# Shaping a minibinder against a Campylobacterota nucleotidyltransferase

The starting design is a 74-residue minibinder that lays its second and third helices against a nucleotidyltransferase from Campylobacterota. All structures and binding outcomes here are computed predictions, and none comes from an experiment.

Target sequence: MINSNEIILKLKELRPIYEKEGMKLIGIFGSFAKNSATENSDIDILYELDTKKFYERNEGFKSFLRIKEIKEELKNIFKRDIDLCAKSGLSNTGEKYILGNTIYV

Starting binder sequence: SLEELEEAILDRVIEYTGDNPSLELAPTLRLVVRYIIAMVLSGVKPVSENVREFRSVVDVLAAEDRRRQARRAQ

Predicted structure:
Amino acid sequence: MINSNEIILKLKELRPIYEKEGMKLIGIFGSFAKNSATENSDIDILYELDTKKFYERNEGFKSFLRIKEIKEELKNIFKRDIDLCAKSGLSNTGEKYILGNTIYV
Amino acid sequence: SLEELEEAILDRVIEYTGDNPSLELAPTLRLVVRYIIAMVLSGVKPVSENVREFRSVVDVLAAEDRRRQARRAQ
């Protein structure tokens, strides 16, 4: 089973590719970050958008479809379901909790 | 305030999806809601066009989330 260190190393390789599009990969949270993951656990990935760059590159509302496509690309790479969670879309309480349990890329 | 408007719209969108949102869905929908508010305030496009595009995106995201939850319930 893939572990958190292997996930982080792979995300570091992918970081410049997605950052060029305006999506910054921040880190992982959830079961993989807590060392409680199983064979069926999703990989929970925290990201941030450079909104001007990302929305302009992907033509407005289509940007949200591009996020879905990126999730599928990552699913194909890691061979398991992916959660993509936007840091700037979190509530204040959610942000505090998630950032405290994040392994950073 | 714009924050109160955002939260009110987000609450209605979440009710429309019919689920407790996954950890992924609610933060993503918040970004969509922020974007629609900004686009409406910009006045660049008719409100009706902005609403149609907003609804289309919400429907796509909600459908994907429902399929994922159905797989997990099996």

Helix 2 of the binder runs along the target's stretch from D83 to L90, hydrogen bonding to its backbone, and continues to the aromatic rings of target F61 and F64. Helix 3 also covers those rings, then extends charged side chains toward target K71, D42, D81 and D83. Each round alters the best design so far, called the current lead, and is judged against it.

## Round 1: P27T

What happens when threonine replaces P27 in the binder's helix 2? Predicted binding is stronger, and this variant becomes the current lead. Proline rests against target C85, G89 and L90. Threonine keeps those contacts, adds A86 and hydrogen bonds to its backbone, while binder L23 gains contact with C85. Proline cannot donate a hydrogen bond, so the new polar link plausibly explains the gain.

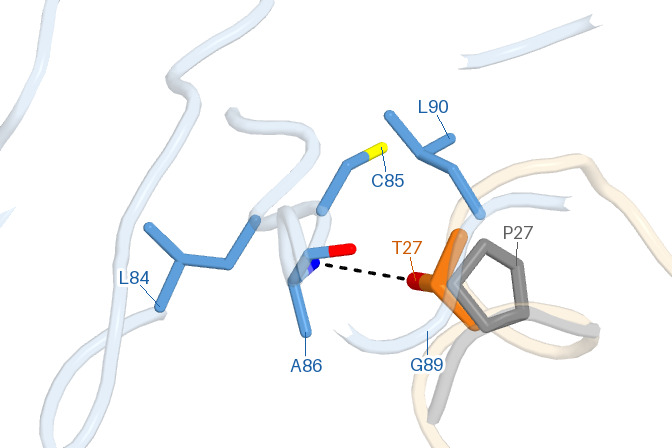
P27T is shown with the old side chain in gray, the new one in orange, and target residues including C85, A86, G89 and L90 in blue. These views use one predicted model apiece and draw its polar contacts as dashes; some don't hold up in repeat predictions, and the text doesn't count them.

## Round 2: L23W, R30N and L31I

How does helix 2 respond to L23W, R30N and L31I together? Predicted affinity is far lower, and the substitutions are dropped. In the current lead, L23 touches target F29 and C85, R30 bonds to the backbone of G89, and L31 sits against F64 and A86. The variant cannot be placed reliably on the target, so its contacts are unknown and no single substitution can be blamed.

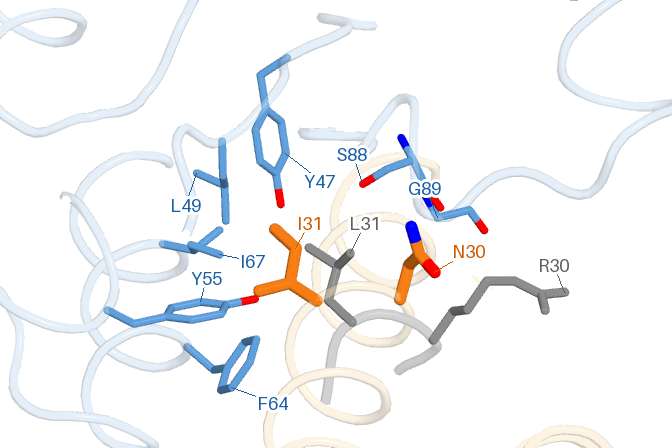
L31I and R30N are overlaid on the current lead's pose, near target F64, S88 and G89.

## Round 3: R72K

Does it matter whether helix 3 carries arginine or lysine at position 72? With R72K, predicted binding is essentially unchanged, so arginine stays. It forms salt bridges with target D42 and D83, whereas lysine pairs only with D42. A positive charge near this acidic patch appears to serve in either form.

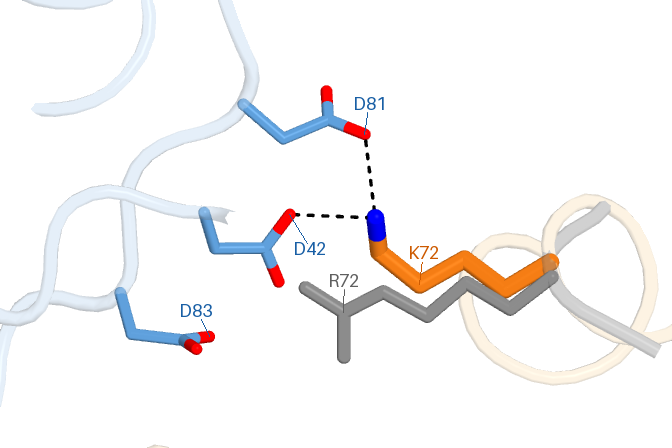
R72K is shown beside target D42, D81 and D83.

## Round 4: E24L, R30Q and L61K

What comes of combining E24L and R30Q in helix 2 with L61K in helix 3? The variant is predicted to bind far more weakly and is set aside. Binder E24 normally pairs with target K71 and bonds to the L84 backbone, R30 bonds to G89, and L61 only grazes F64. Losing those polar links could be costly, but with several substitutions and no dependable pose, the cause stays open.

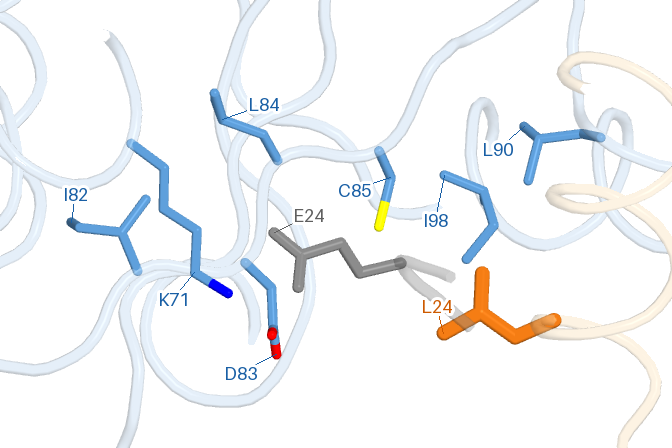
E24L is superimposed on the current lead's pose, beside target K71, D83 and L84.

## Round 5: T28Y

What does a tyrosine do at position 28 of helix 2? T28Y is predicted to impair binding severely, so threonine remains. Threonine lightly brushes target Y47, F64 and L84. Tyrosine presses against F64 and I67 and bonds to the F64 backbone. Although some contacts form elsewhere, binder L31 loses F64, and binder V57 loses both F61 and F64. The large ring probably disrupts the packing around it.

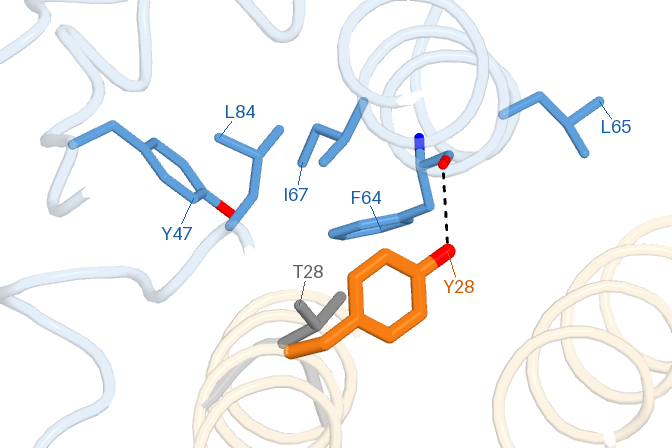
T28Y appears among target Y47, F64, I67 and L84.

## Round 6: E24V

How does valine fare in place of E24 in helix 2? Predicted binding is much weaker, and glutamate is retained. Valine still touches target D83 but can supply neither the salt bridge to K71 nor the hydrogen bond to the L84 backbone. Binder T27 also loses its hold on target A86. Glutamate thus seems to anchor this part of the helix, despite sitting near the similarly charged D83.

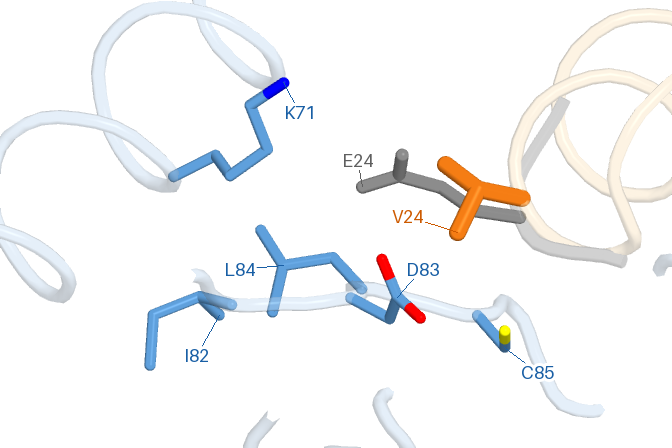
E24V is drawn with target K71, D83 and L84.

## Round 7: A26L

Does enlarging A26 of helix 2 to leucine make a difference? Predicted affinity is about the same, and A26L is not adopted. Both side chains merely skim target G89, which suggests that the extra bulk lies outside the interface. A new contact between binder V60 and target K68 brings no evident benefit.

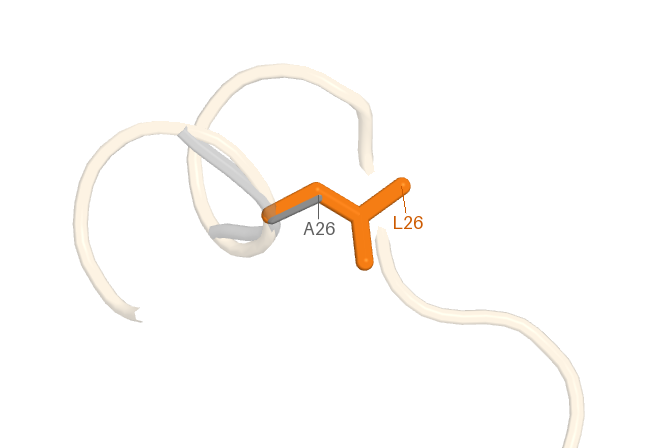
A26L is shown with no target residue close enough to draw.

## Round 8: E64Y

What follows when E64 in helix 3 becomes tyrosine? Predicted binding is reduced, so the current lead stands. Glutamate lies against target K68, close to the negative E72. Tyrosine touches K68 and K71 and hydrogen bonds to E72, while binder T27 loses contact with target C85. The local changes look favorable, so the contacts do not readily explain the result.

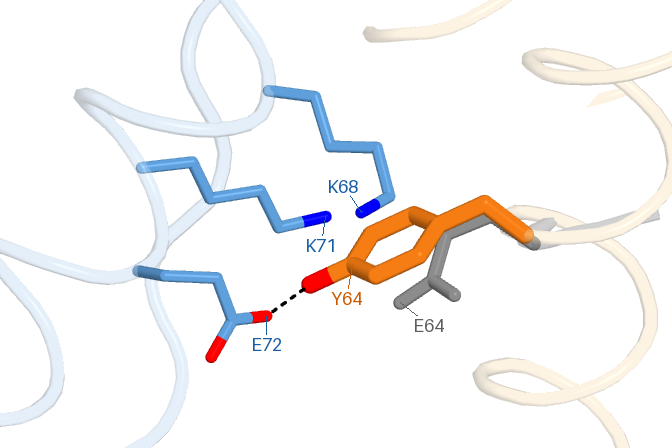
E64Y is shown next to target K68, K71 and E72.

## Round 9: A26P

How does proline compare with alanine at binder position 26? A26P makes predicted binding far weaker and is discarded. Alanine hardly reaches target G89, and the variant has no reliable placement on the target. Since leucine is tolerated here, the likely problem is the backbone: proline lacks an amide hydrogen and may distort helix 2.

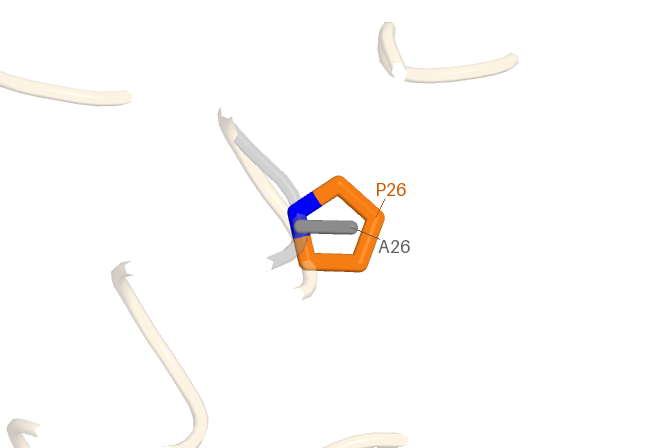
A26P is shown without target residues, as none lies close enough.

## Round 10: V60D

What is the effect of putting a charge into helix 3 with V60D? Predicted binding is about level, and valine stays. Valine's nonpolar contact with target L65 gives way to a salt bridge between aspartate and target K68. With both kinds of partner in reach, one interaction apparently compensates for the other.

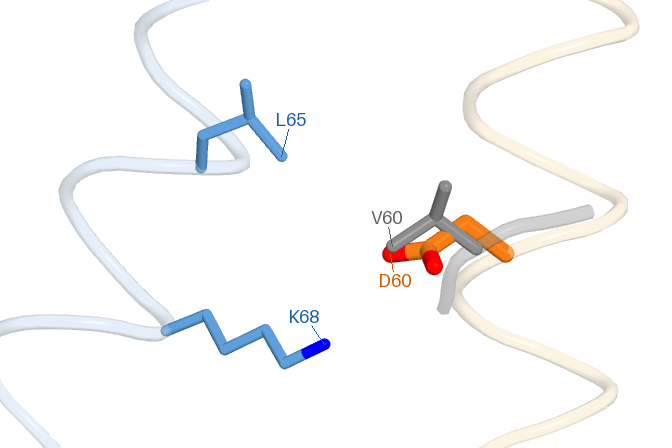
V60D appears beside target L65 and K68.

## Round 11: Y35I

What happens if isoleucine takes the place of Y35 in helix 2? Predicted affinity is much lower, so tyrosine is kept. Its ring spans target Y55, G60, F61 and F64, while isoleucine reaches only the phenylalanines. Being hydrophobic seems insufficient here, probably because a short, branched side chain covers less of this broad aromatic patch.

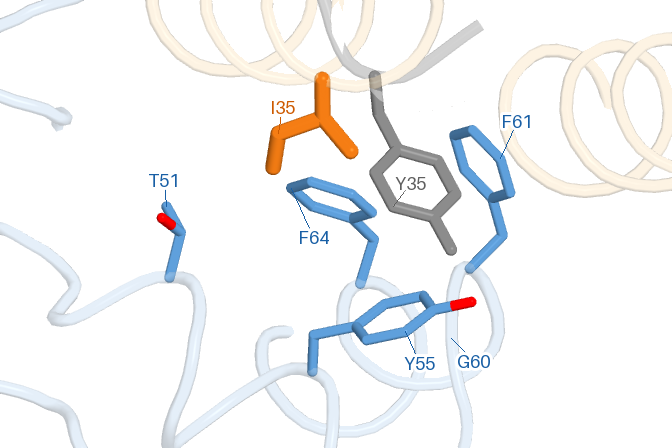
Y35I is drawn among target Y55, G60, F61 and F64.

## Round 12: T27Q, V60S and R68D

How does T27Q in helix 2 combine with V60S and R68D in helix 3? The set is predicted to impair binding and is not kept. Glutamine bonds to the backbone of target L84 and A86 but leaves L90, and serine largely gives up L65. D68 trades salt bridges with target D42 and D83 for one with K71, close to the acidic D81 and D83. Binder R72 gains contacts with target D81 and I82, while binder L23 loses F29 and C85. Lost nonpolar packing may outweigh the new bonds, though no substitution is isolated.

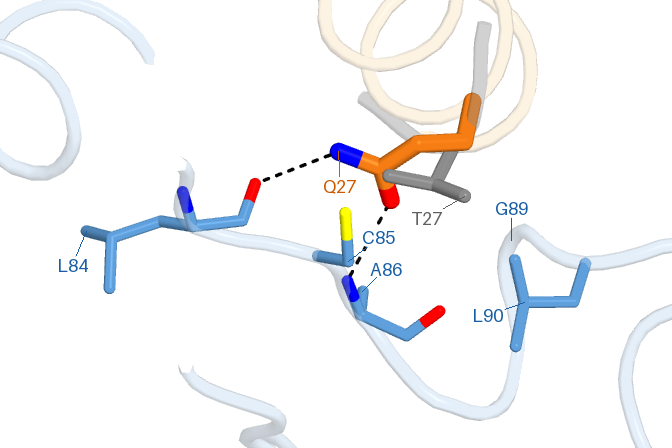
T27Q is shown with target L84, C85, A86, G89 and L90.

## Round 13: R68A

What does trimming R68 in helix 3 to alanine do? R68A leaves predicted binding practically unchanged and is not carried forward. Arginine bridges to target D42 and D83 but also sits near the positive K71, whereas alanine makes no lasting contact. Attraction and repulsion may roughly cancel, and binder R72, now lying against D42, may cover the loss.

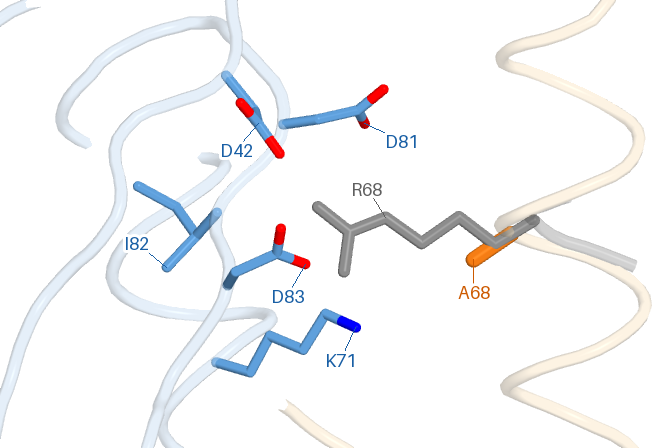
R68A appears near target D42, K71 and D83.

## Round 14: L31F, Y35W and R68D

Where do L31F and Y35W in helix 2, together with R68D, take the design? It is predicted to bind much more weakly, and the current lead is retained. F31 keeps target F64 but exchanges A86 for L49, while W35 gains T51 and loses G60. D68 again pairs with target K71 near D81 and D83, and binder V57 loses target F64. The larger rings may crowd the aromatic patch, but their separate effects are unknown.

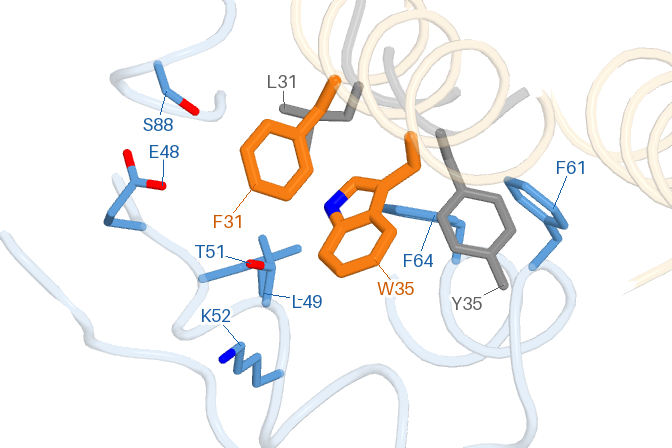
L31F and Y35W are drawn with target L49, T51, F61 and F64.

## Round 15: N50F

Does phenylalanine in place of N50 in helix 3 change anything? Predicted binding is weaker, so asparagine remains. Either residue makes only glancing contact with target F61, and the contacts offer no clear explanation for the decline.

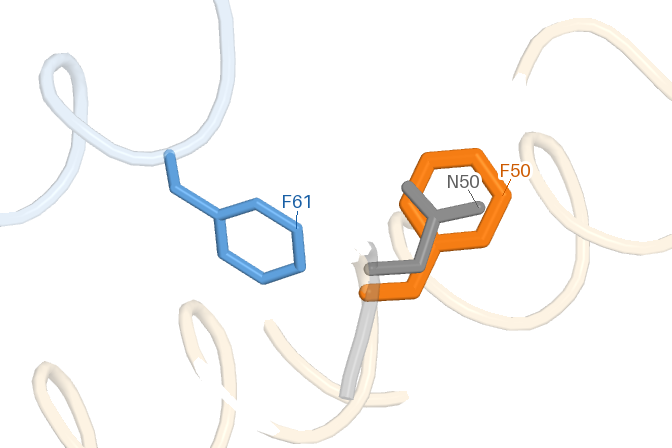
N50F is shown near target F61.

## Round 16: I36L, E64S and R68D

What results from I36L in helix 2 alongside E64S and R68D in helix 3? Predicted binding is improved, and all three join P27T in the current lead. Leucine preserves the contact with target F61. Serine still touches K68 but no longer puts a negative charge beside E72. D68 gives up target D42 and D83 to pair with K71, while binder R72 gains target D81 and binder T27 loses C85. Better charge matching may help, although binder R67 and R72 now approach target lysines. The credit belongs to the set.

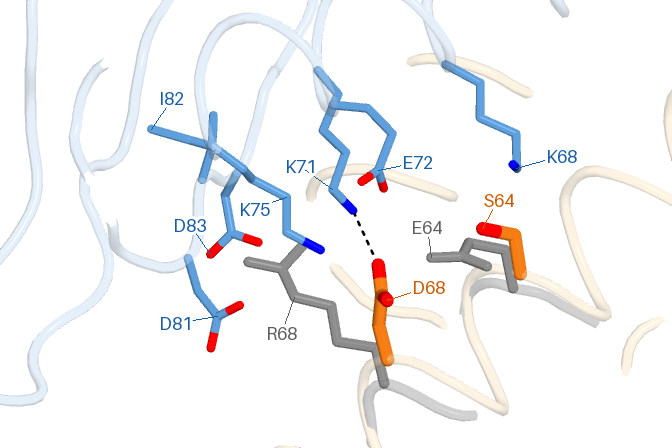
R68D and E64S appear with target K68, K71, E72, D81 and D83.

## Round 17: V32A

How does shortening V32 in helix 2 to alanine play out? The variant is predicted to bind more tightly and becomes the current lead. Valine touches target F61 and F64, and alanine only F64. However, binder V57 now reaches target L65, and binder L61 reaches K68. The smaller side chain may let helix 3 settle closer to the target.

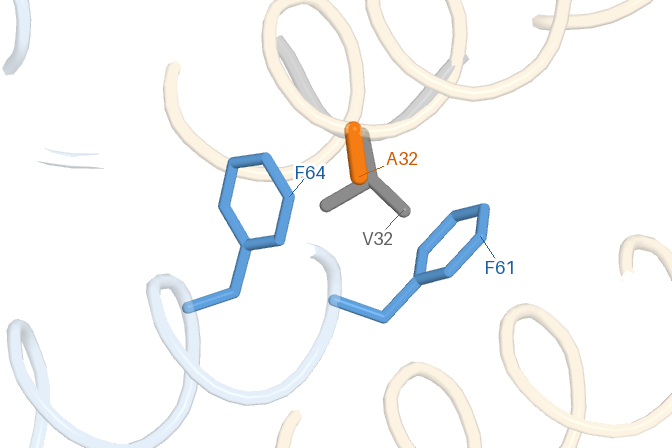
V32A is drawn beside target F61 and F64.

## Round 18: L31I

What does L31I in helix 2 do on its own? Predicted affinity holds about steady, and leucine stays. Both isomers rest against target F64 and A86, so their different branching seems unimportant. This hints that the loss in round 2 involves L23W or R30N, although the surrounding design now differs.

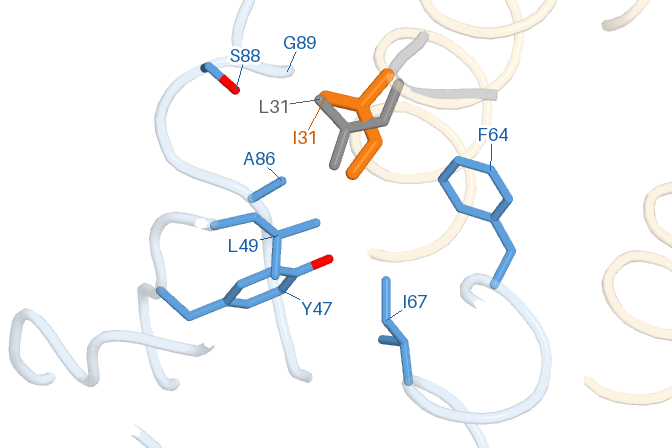
L31I is shown among target L49, F64, I67 and A86.

## The resulting design

The best design overall comes from round 17 and carries P27T, V32A, I36L, E64S and R68D. Its predicted binding is far stronger than that of the start, and its interface is modelled with confidence.

Final binder sequence: SLEELEEAILDRVIEYTGDNPSLELATTLRLAVRYLIAMVLSGVKPVSENVREFRSVVDVLAASDRRDQARRAQ

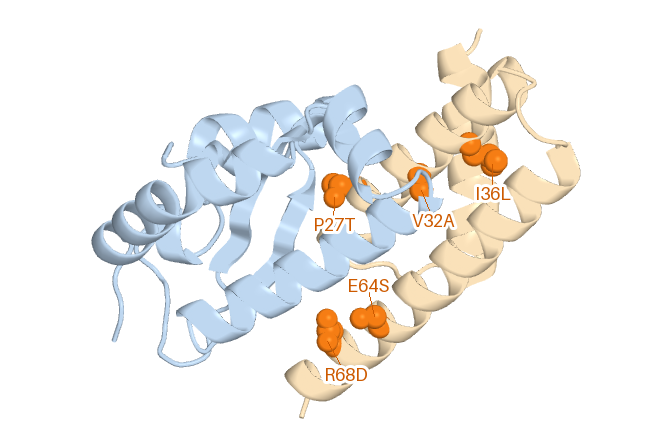
The whole final complex shows the target in pale blue, the binder in pale orange, and side chains that differ from the start as orange spheres.

## What this target wants from a binder

Along the target's D83 to L90 stretch, the predictions favor side chains that hydrogen bond to backbone. Binder position 24 suits glutamate, which also pairs with target K71, and position 27 suits threonine. Binder R30 and R34 add backbone bonds and L23 adds nonpolar packing, though none is tested alone.

Around target F61 and F64, the predictions favor a close hydrophobic fit: tyrosine at binder position 35, leucine or isoleucine at 31, and small residues at 28 and 32, with binder L36, F54 and V57 completing the cover.

The charged end of helix 3 is more forgiving. Serine at 64 and aspartate at 68 are favored in combination with L36, and either arginine or lysine serves at 72.

The predictions argue against valine at 24, isoleucine at 35, proline at 26, and aromatic rings at 28, 50 or 64. A side chain that adds contacts of its own can still lower predicted affinity, so each substitution is best judged across the whole interface.